# Designing a minibinder against a RyR domain protein

A lone tyrosine sits on a strand in this target's mostly helical binding site, which also includes a run of charged residues and several nonpolar patches. The target is a RyR domain protein, possibly just one domain of it, and the binder is a helical minibinder of 63 residues.

Target sequence: MLKKDLELDRRWQQLRLRLGEQIGRRPKDLNAILFLIGVQELGQGRRTFSKEEKQDLMHIAICKVLSYAGYYELEGLDEQGWPHWKMVNPLPHFDLLEQEKLLKMQVLDYFEQEMGWVFVG

Starting binder: MEFILTEEDFEQFKKHGALYLNMLIVNLSPKERRKVYKQLEDNGFGDFLDKFYEDLDEFFEEQ

Predicted starting complex, target first:
């Protein structure tokens, strides 16, 4: 096992623990954390979301975190306040495990950049 | 529909869930993404999708 993989896992568990303390329930997987990011990026607070809106929240979360790696740029908000993203560099041809690691790294970067949180690998 | 799920896509979705799907369709328009979700529902994955979104609701609503 690579040292970088161990460091990522340690930082990931710290994120899960800290989110659990912040919101009263530890997120069970990457999808729950992405959904939280999507809700935060929309900026409409707590409300009921339809299935279609949840699909879009997952999408904007993925684009947002991947923007830290230079793959996406924000085009702007629509009239309902939803962000729209444009691919500006093609995603690498990663297998799913590598994609998951990339996303976890960018999610950690999101909380460090946007919330000032610190994770130690 | 311009994008059509393959049998391998269904197996990968069954095994890896929404993350596989979301990365597969990330560059499709919102309209095209909804058509892919409809393909999943039409091919017997509607209950799986419903459970996924119910799990997100339970996590989000309990904070």

All structures and outcomes here are computed, so they describe how good an interface looks in a model and rest on no experiment. Each variant is built on the working design, the best one so far, and compared with it. Edits are always in the binder.

## The central loop and its flanking helices

Tyr37Phe, in helix 3, leaves predicted binding about the same and is not kept. Either ring rests against the target's Gln55, which suggests that the hydroxyl adds little.

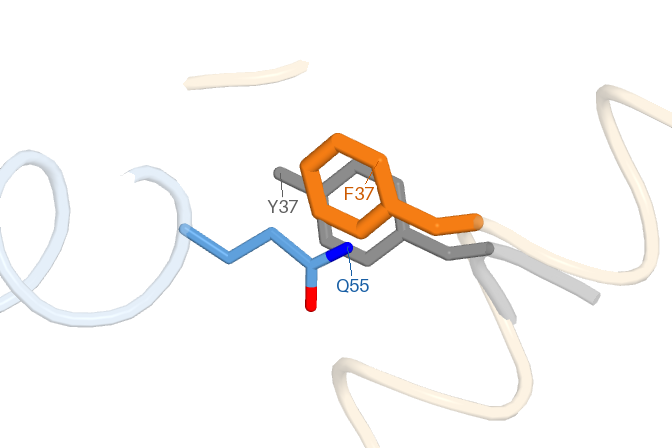
Tyr37Phe beside target Gln55, with the old side chain in gray, the new one in orange and the target in blue. Only one of the repeated predictions is pictured each time, with dashes for its possible hydrogen bonds; the text follows the consensus of the predictions, so the two can differ.

Asn27Met in the central loop, paired with Glu58Trp in helix 4, is strongly disfavored by the calculation. Asn27 hydrogen-bonds to target Tyr72 and lies against Met87, whereas methionine only grazes target Leu91. The backbone of binder Val26 also loses its hydrogen bond to target His59. Trp58 keeps a backbone bond to target Arg25 and spreads over Ile23, Arg25, Arg26, Pro27 and Ala32. The lost loop bonds may outweigh that new packing, but this variant cannot separate the edits.

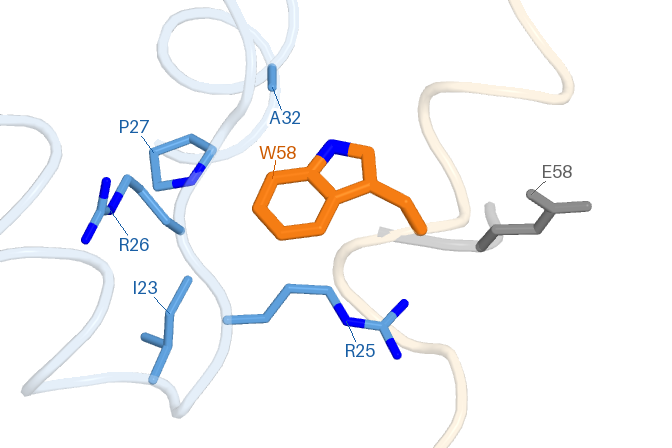
Glu58Trp with target Ile23, Arg25, Arg26, Pro27 and Ala32.

Leu19Thr, in helix 2, is expected to reduce affinity. Leucine sits against the target's Leu30, Leu96 and Glu100, while threonine makes only glancing contact with Leu30, Asn31 and Leu103. The shorter, more polar side chain probably leaves this largely greasy spot underfilled.

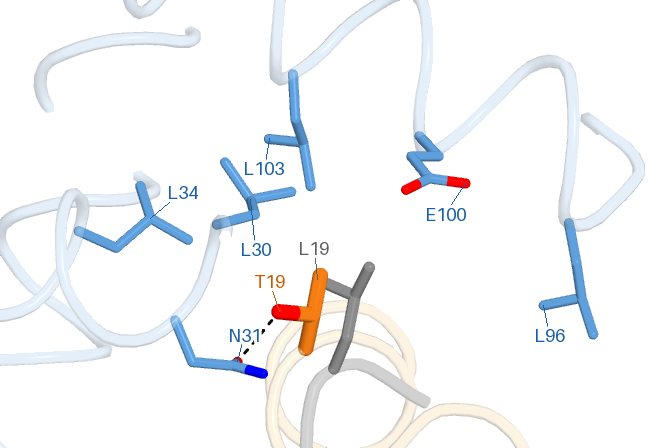
Leu19Thr among target Leu30, Asn31, Leu34, Leu96, Glu100 and Leu103.

Asn27Ile on its own is predicted to impair binding severely. Isoleucine cannot make the side-chain hydrogen bond to target Tyr72, and the backbone of binder Val26 switches partners from target His59 to Tyr72. Both nonpolar replacements coincide with loss of the His59 bond, so asparagine plausibly helps position the loop. The starting binder remains the working design.

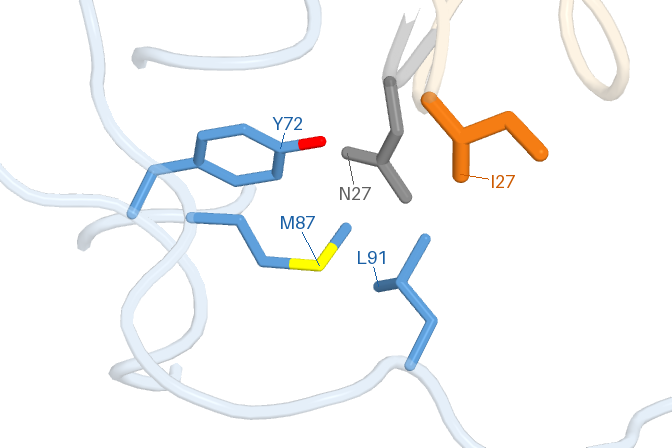
Asn27Ile near target Tyr72, Met87 and Leu91.

## The charged face of the site

With Tyr53Phe in helix 4, the calculation shows no real preference, and tyrosine stays. Phenylalanine covers the same target residues, Lys51, Lys54 and Gln55, and adds a backbone hydrogen bond to Lys54. The ring appears to do the work, since even lysine offers a long hydrocarbon stem to lean on.

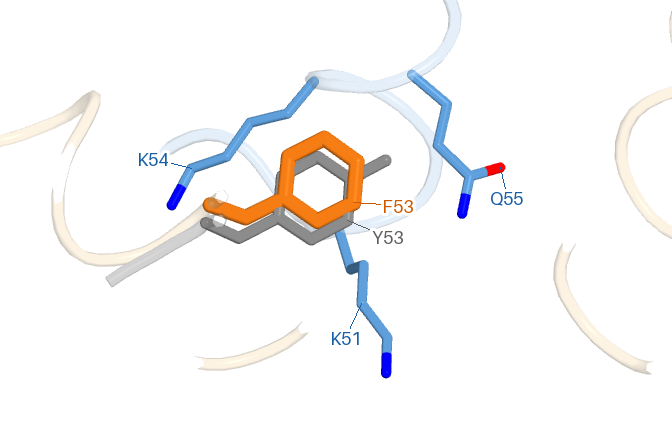
Tyr53Phe with target Lys51, Lys54 and Gln55.

Asp55Trp, further along helix 4, is predicted to diminish binding sharply. A salt bridge with target Lys28 gives way to packing against Lys28 and Ala32. Bulk seems a poor substitute for a complementary charge here.

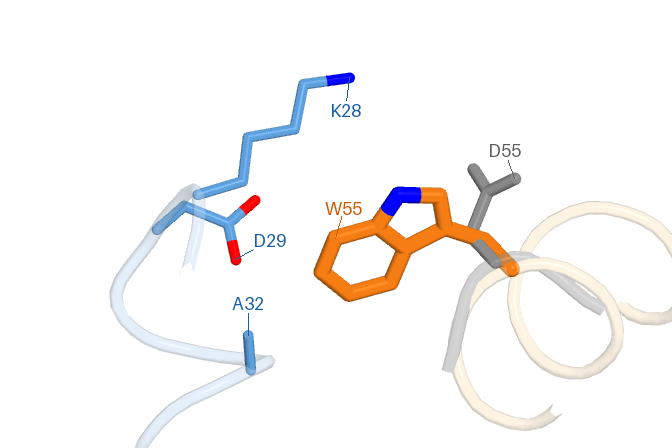
Asp55Trp beside target Lys28, Asp29 and Ala32.

The calculation heavily disfavors Asp50Pro. Aspartate pairs with target Lys51, while the variant cannot be placed reliably on the target, leaving its contacts unknown. Proline removes both the charge and a backbone amide hydrogen, so it may disturb helix 4 as well as the salt bridge.

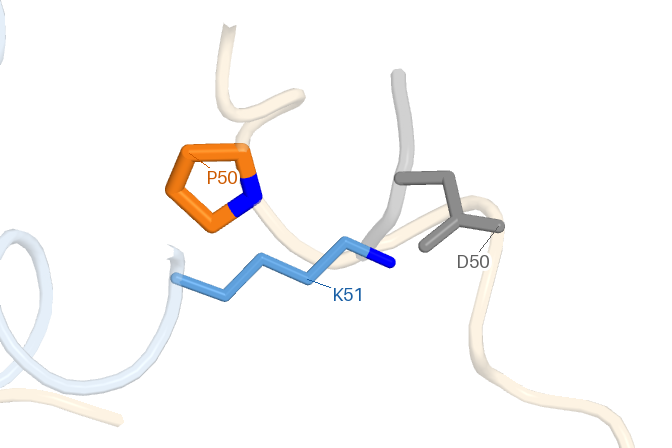
Asp50Pro near target Lys51, with the variant laid onto the earlier design's pose.

Arg34Tyr, in helix 3, is expected to reduce affinity greatly. Arginine lies along target Glu52 and forms salt bridges with it and Asp56. With tyrosine, no dependable binding arrangement emerges, probably because a neutral ring cannot complement this acidic patch.

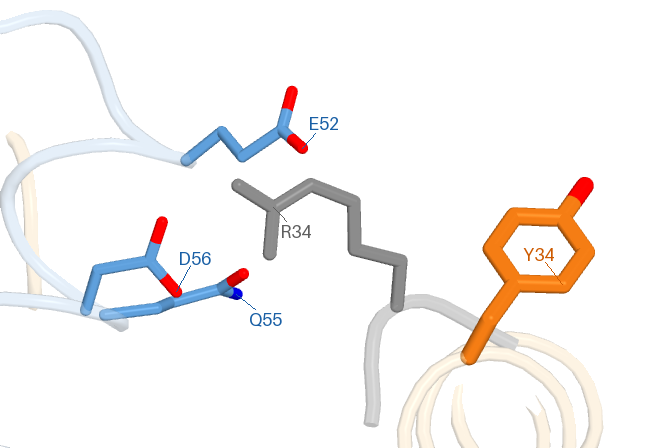
Arg34Tyr facing target Glu52, Gln55 and Asp56.

Tyr53Trp is predicted to impair binding. The larger ring keeps target Lys54 and Gln55 and reaches Met58, but it leaves Lys51, which also loses its salt bridge to binder Asp50. Since phenylalanine is tolerated, the indole's size or shape is a likelier cause than the missing hydroxyl.

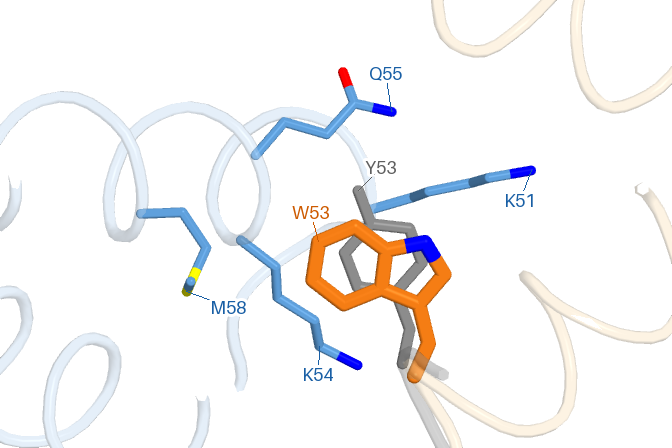
Tyr53Trp with target Lys51, Lys54, Gln55 and Met58.

Arg34Met is strongly disfavored by the calculation, which finds no trustworthy placement for it. Methionine is long and flexible like arginine but cannot form salt bridges with target Glu52 and Asp56. Such different neutral replacements faring alike points to the charged group as the essential part. The working design is still unedited.

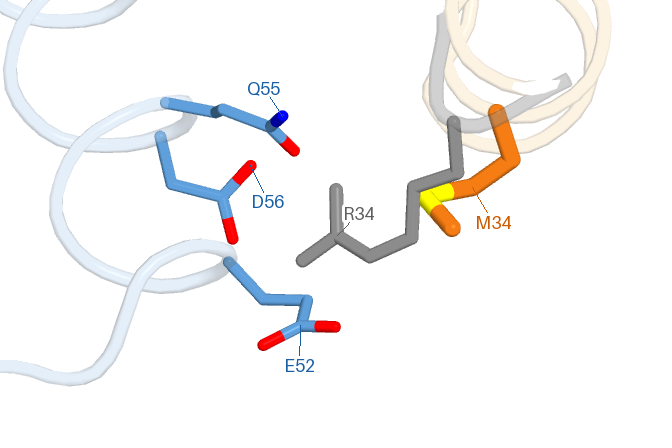
Arg34Met facing target Glu52, Gln55 and Asp56.

## The end of helix 4 and the surface around target Gln55

Phe60Tyr, near the end of helix 4, is predicted to improve binding and enters the working design. The ring stays against target Phe35 and Val39, and the backbone bond to Arg46 survives, while packing moves from Arg46 to Phe49. Elsewhere, binder Arg34 and Tyr53 gain hydrogen bonds to target Gln55, and binder Phe52 meets target Met58. The new hydroxyl has no evident partner, so the benefit may come from a subtle reseating of the binder.

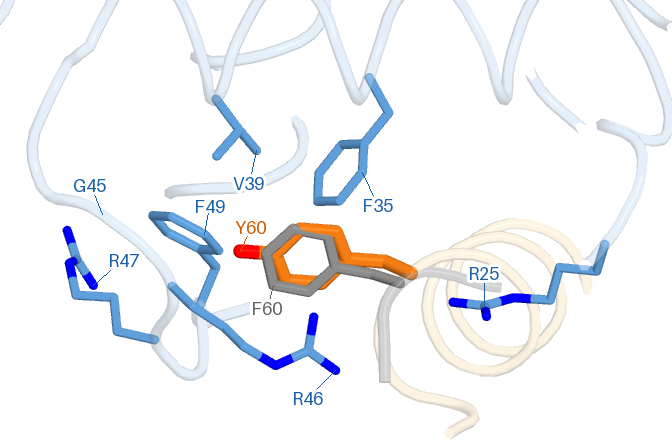
Phe60Tyr among target residues including Phe35, Val39, Arg46 and Phe49.

Next door, Glu61Phe is expected to reduce affinity substantially and is dropped. It keeps a backbone bond to target Arg46 and adds packing there, so local contacts do not explain the result. Distant losses may contribute: binder Leu19, Met23 and Phe52 part from target Leu30, Ile62 and Met58, respectively.

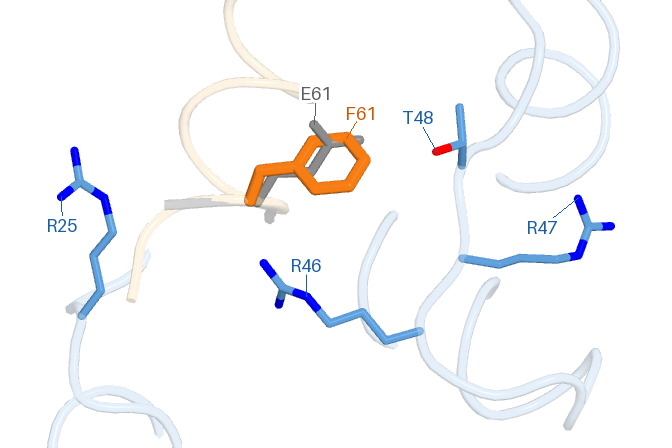
Glu61Phe near target Arg25, Arg46, Arg47 and Thr48.

Together, Asn22Ile in helix 2 and Tyr53Leu in helix 4 are predicted to diminish binding drastically, and neither is kept. Beforehand, Asn22 touches target Ile62, while Tyr53 covers target Lys51, Lys54 and Gln55 and hydrogen-bonds to the last. The variant's complex is too uncertain to interpret. Losing the ring is a plausible cause, but either edit could be responsible.

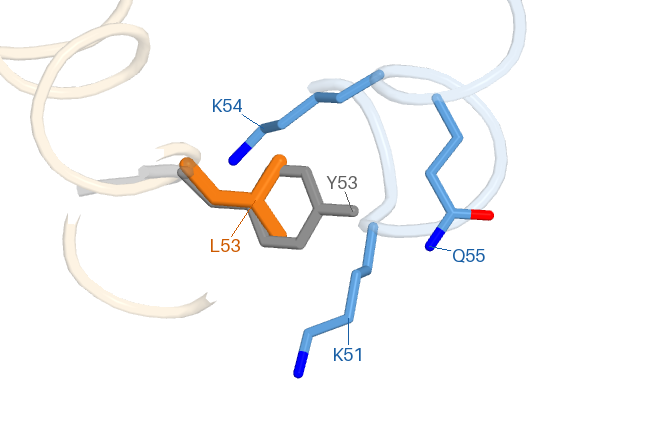
Tyr53Leu with target Lys51, Lys54 and Gln55.

Tyr37Phe, now made alongside Tyr60, again has little effect on expected affinity and is set aside. The ring still meets target Gln55. Other changes seem to balance: binder Ile25 picks up target Met58 and Ile62, for example, while binder Asp50 loses target Lys51. That salt bridge is therefore probably expendable, which suggests that Asp50Pro suffers largely from its effect on the backbone.

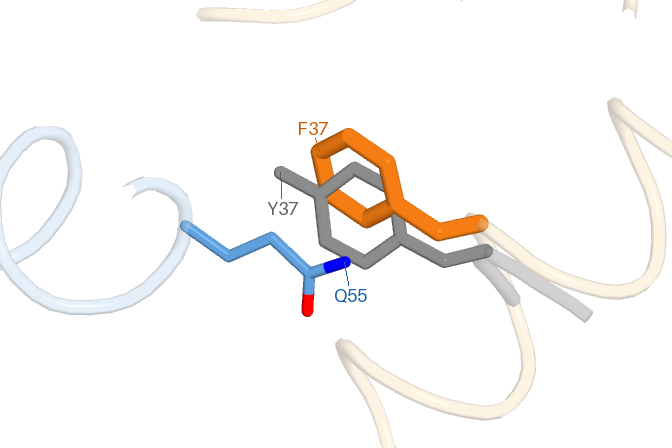
Tyr37Phe beside target Gln55.

## The nonpolar patches around target Ile62 and Phe35

Val26Ile, in the central loop, is expected to enhance affinity and is carried forward. The backbone bond to target His59 remains, and the side chain now nestles against Ile62, Cys63 and Tyr72. One extra carbon apparently fills spare room while preserving valine's branched shape.

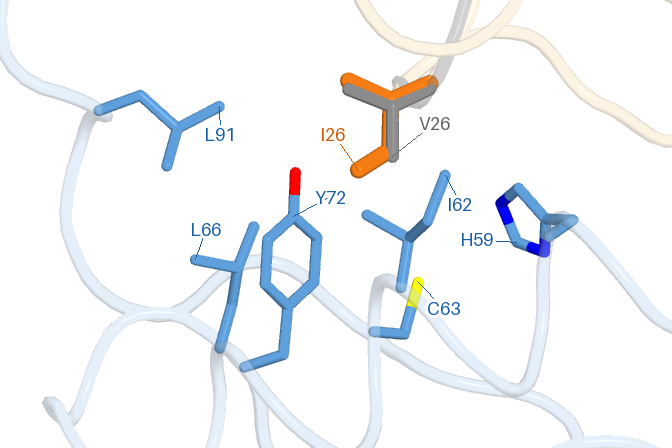
Val26Ile among target His59, Ile62, Cys63, Leu66, Tyr72 and Leu91.

Leu56Ser, in helix 4, is predicted to impair binding badly and is discarded. Leucine presses on target Phe35, whereas serine finds no lasting partner and the binder shifts. Binder Tyr60 picks up target Arg25 and Arg26, while binder Leu19, Ile26 and Phe52 each lose packing. The leucine likely acts as a hydrophobic anchor that keeps the helix in register.

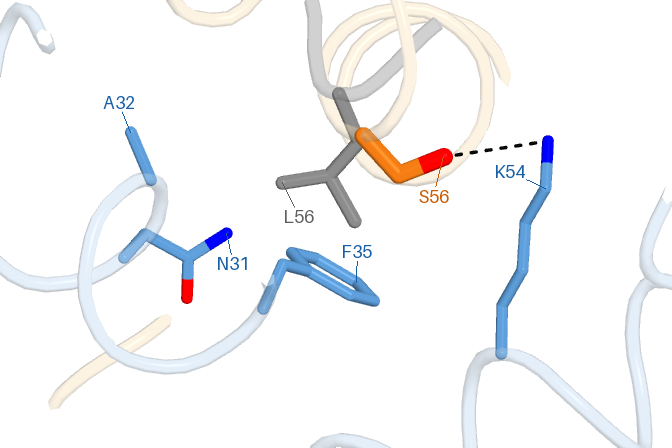
Leu56Ser with target Asn31, Ala32, Phe35 and Lys54.

Asn22Phe in helix 2, combined with Gln63Met at the C terminus, is favored by the calculation, and both edits join the working design. Phe22 retains target Ile62 and adds Met58. Gln63 only brushes the target, while Met63 settles against its Ile23 and Leu36. Binder Leu56 also gains target Ala32, though some packing is lost, including that of binder Phe52 with target Met58. Both edits replace an amide with a nonpolar group beside nonpolar surface, a reasonable source of the gain, but neither can be credited alone.

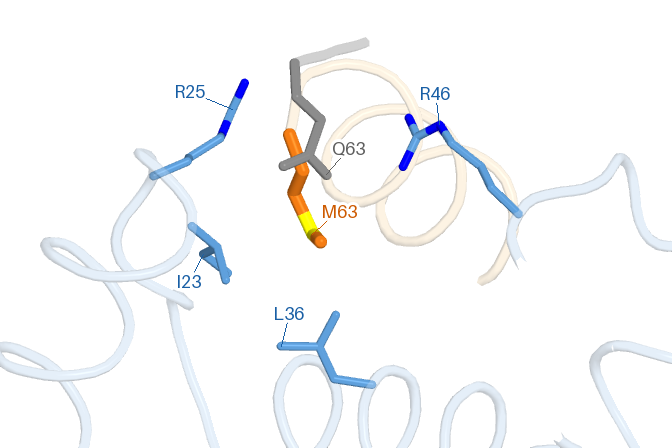
Gln63Met near target Ile23, Arg25, Leu36 and Arg46.

## The whole interface

The best design overall carries Asn22Phe, Val26Ile, Phe60Tyr and Gln63Met. The calculation favors it over the starting binder by a wide margin and models its interface with confidence.

Final binder: MEFILTEEDFEQFKKHGALYLFMLIINLSPKERRKVYKQLEDNGFGDFLDKFYEDLDEFYEEM

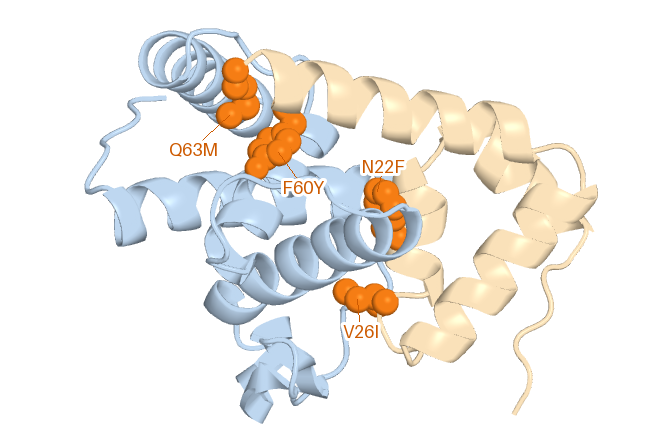
The final complex, with the target in pale blue, the binder in pale orange and the side chains that differ from the start as orange spheres.

The predictions favor a binder that keeps its polar anchors. Binder position 34 calls for arginine opposite target Glu52 and Asp56, position 27 for asparagine bonding to target Tyr72, and position 55 for an acidic side chain near target Lys28.

Around those anchors, they favor closely fitted hydrophobic side chains: leucine at binder position 19 against target Leu96, leucine at 56 against target Phe35, and isoleucine at 26 beside target Cys63 and Tyr72. Tyrosine is preferred at binder position 60, while either tyrosine or phenylalanine serves at 37 and 53. Binder Phe22 and Met63 are supported as a pair.

The predictions argue against trading the polar anchors for greasy bulk, replacing the leucines with small polar residues, or putting proline at position 50 in helix 4. They also disfavor tryptophan at binder position 53 and phenylalanine at 61. Added bulk is best placed where it reaches nonpolar target surface and leaves the polar anchors intact.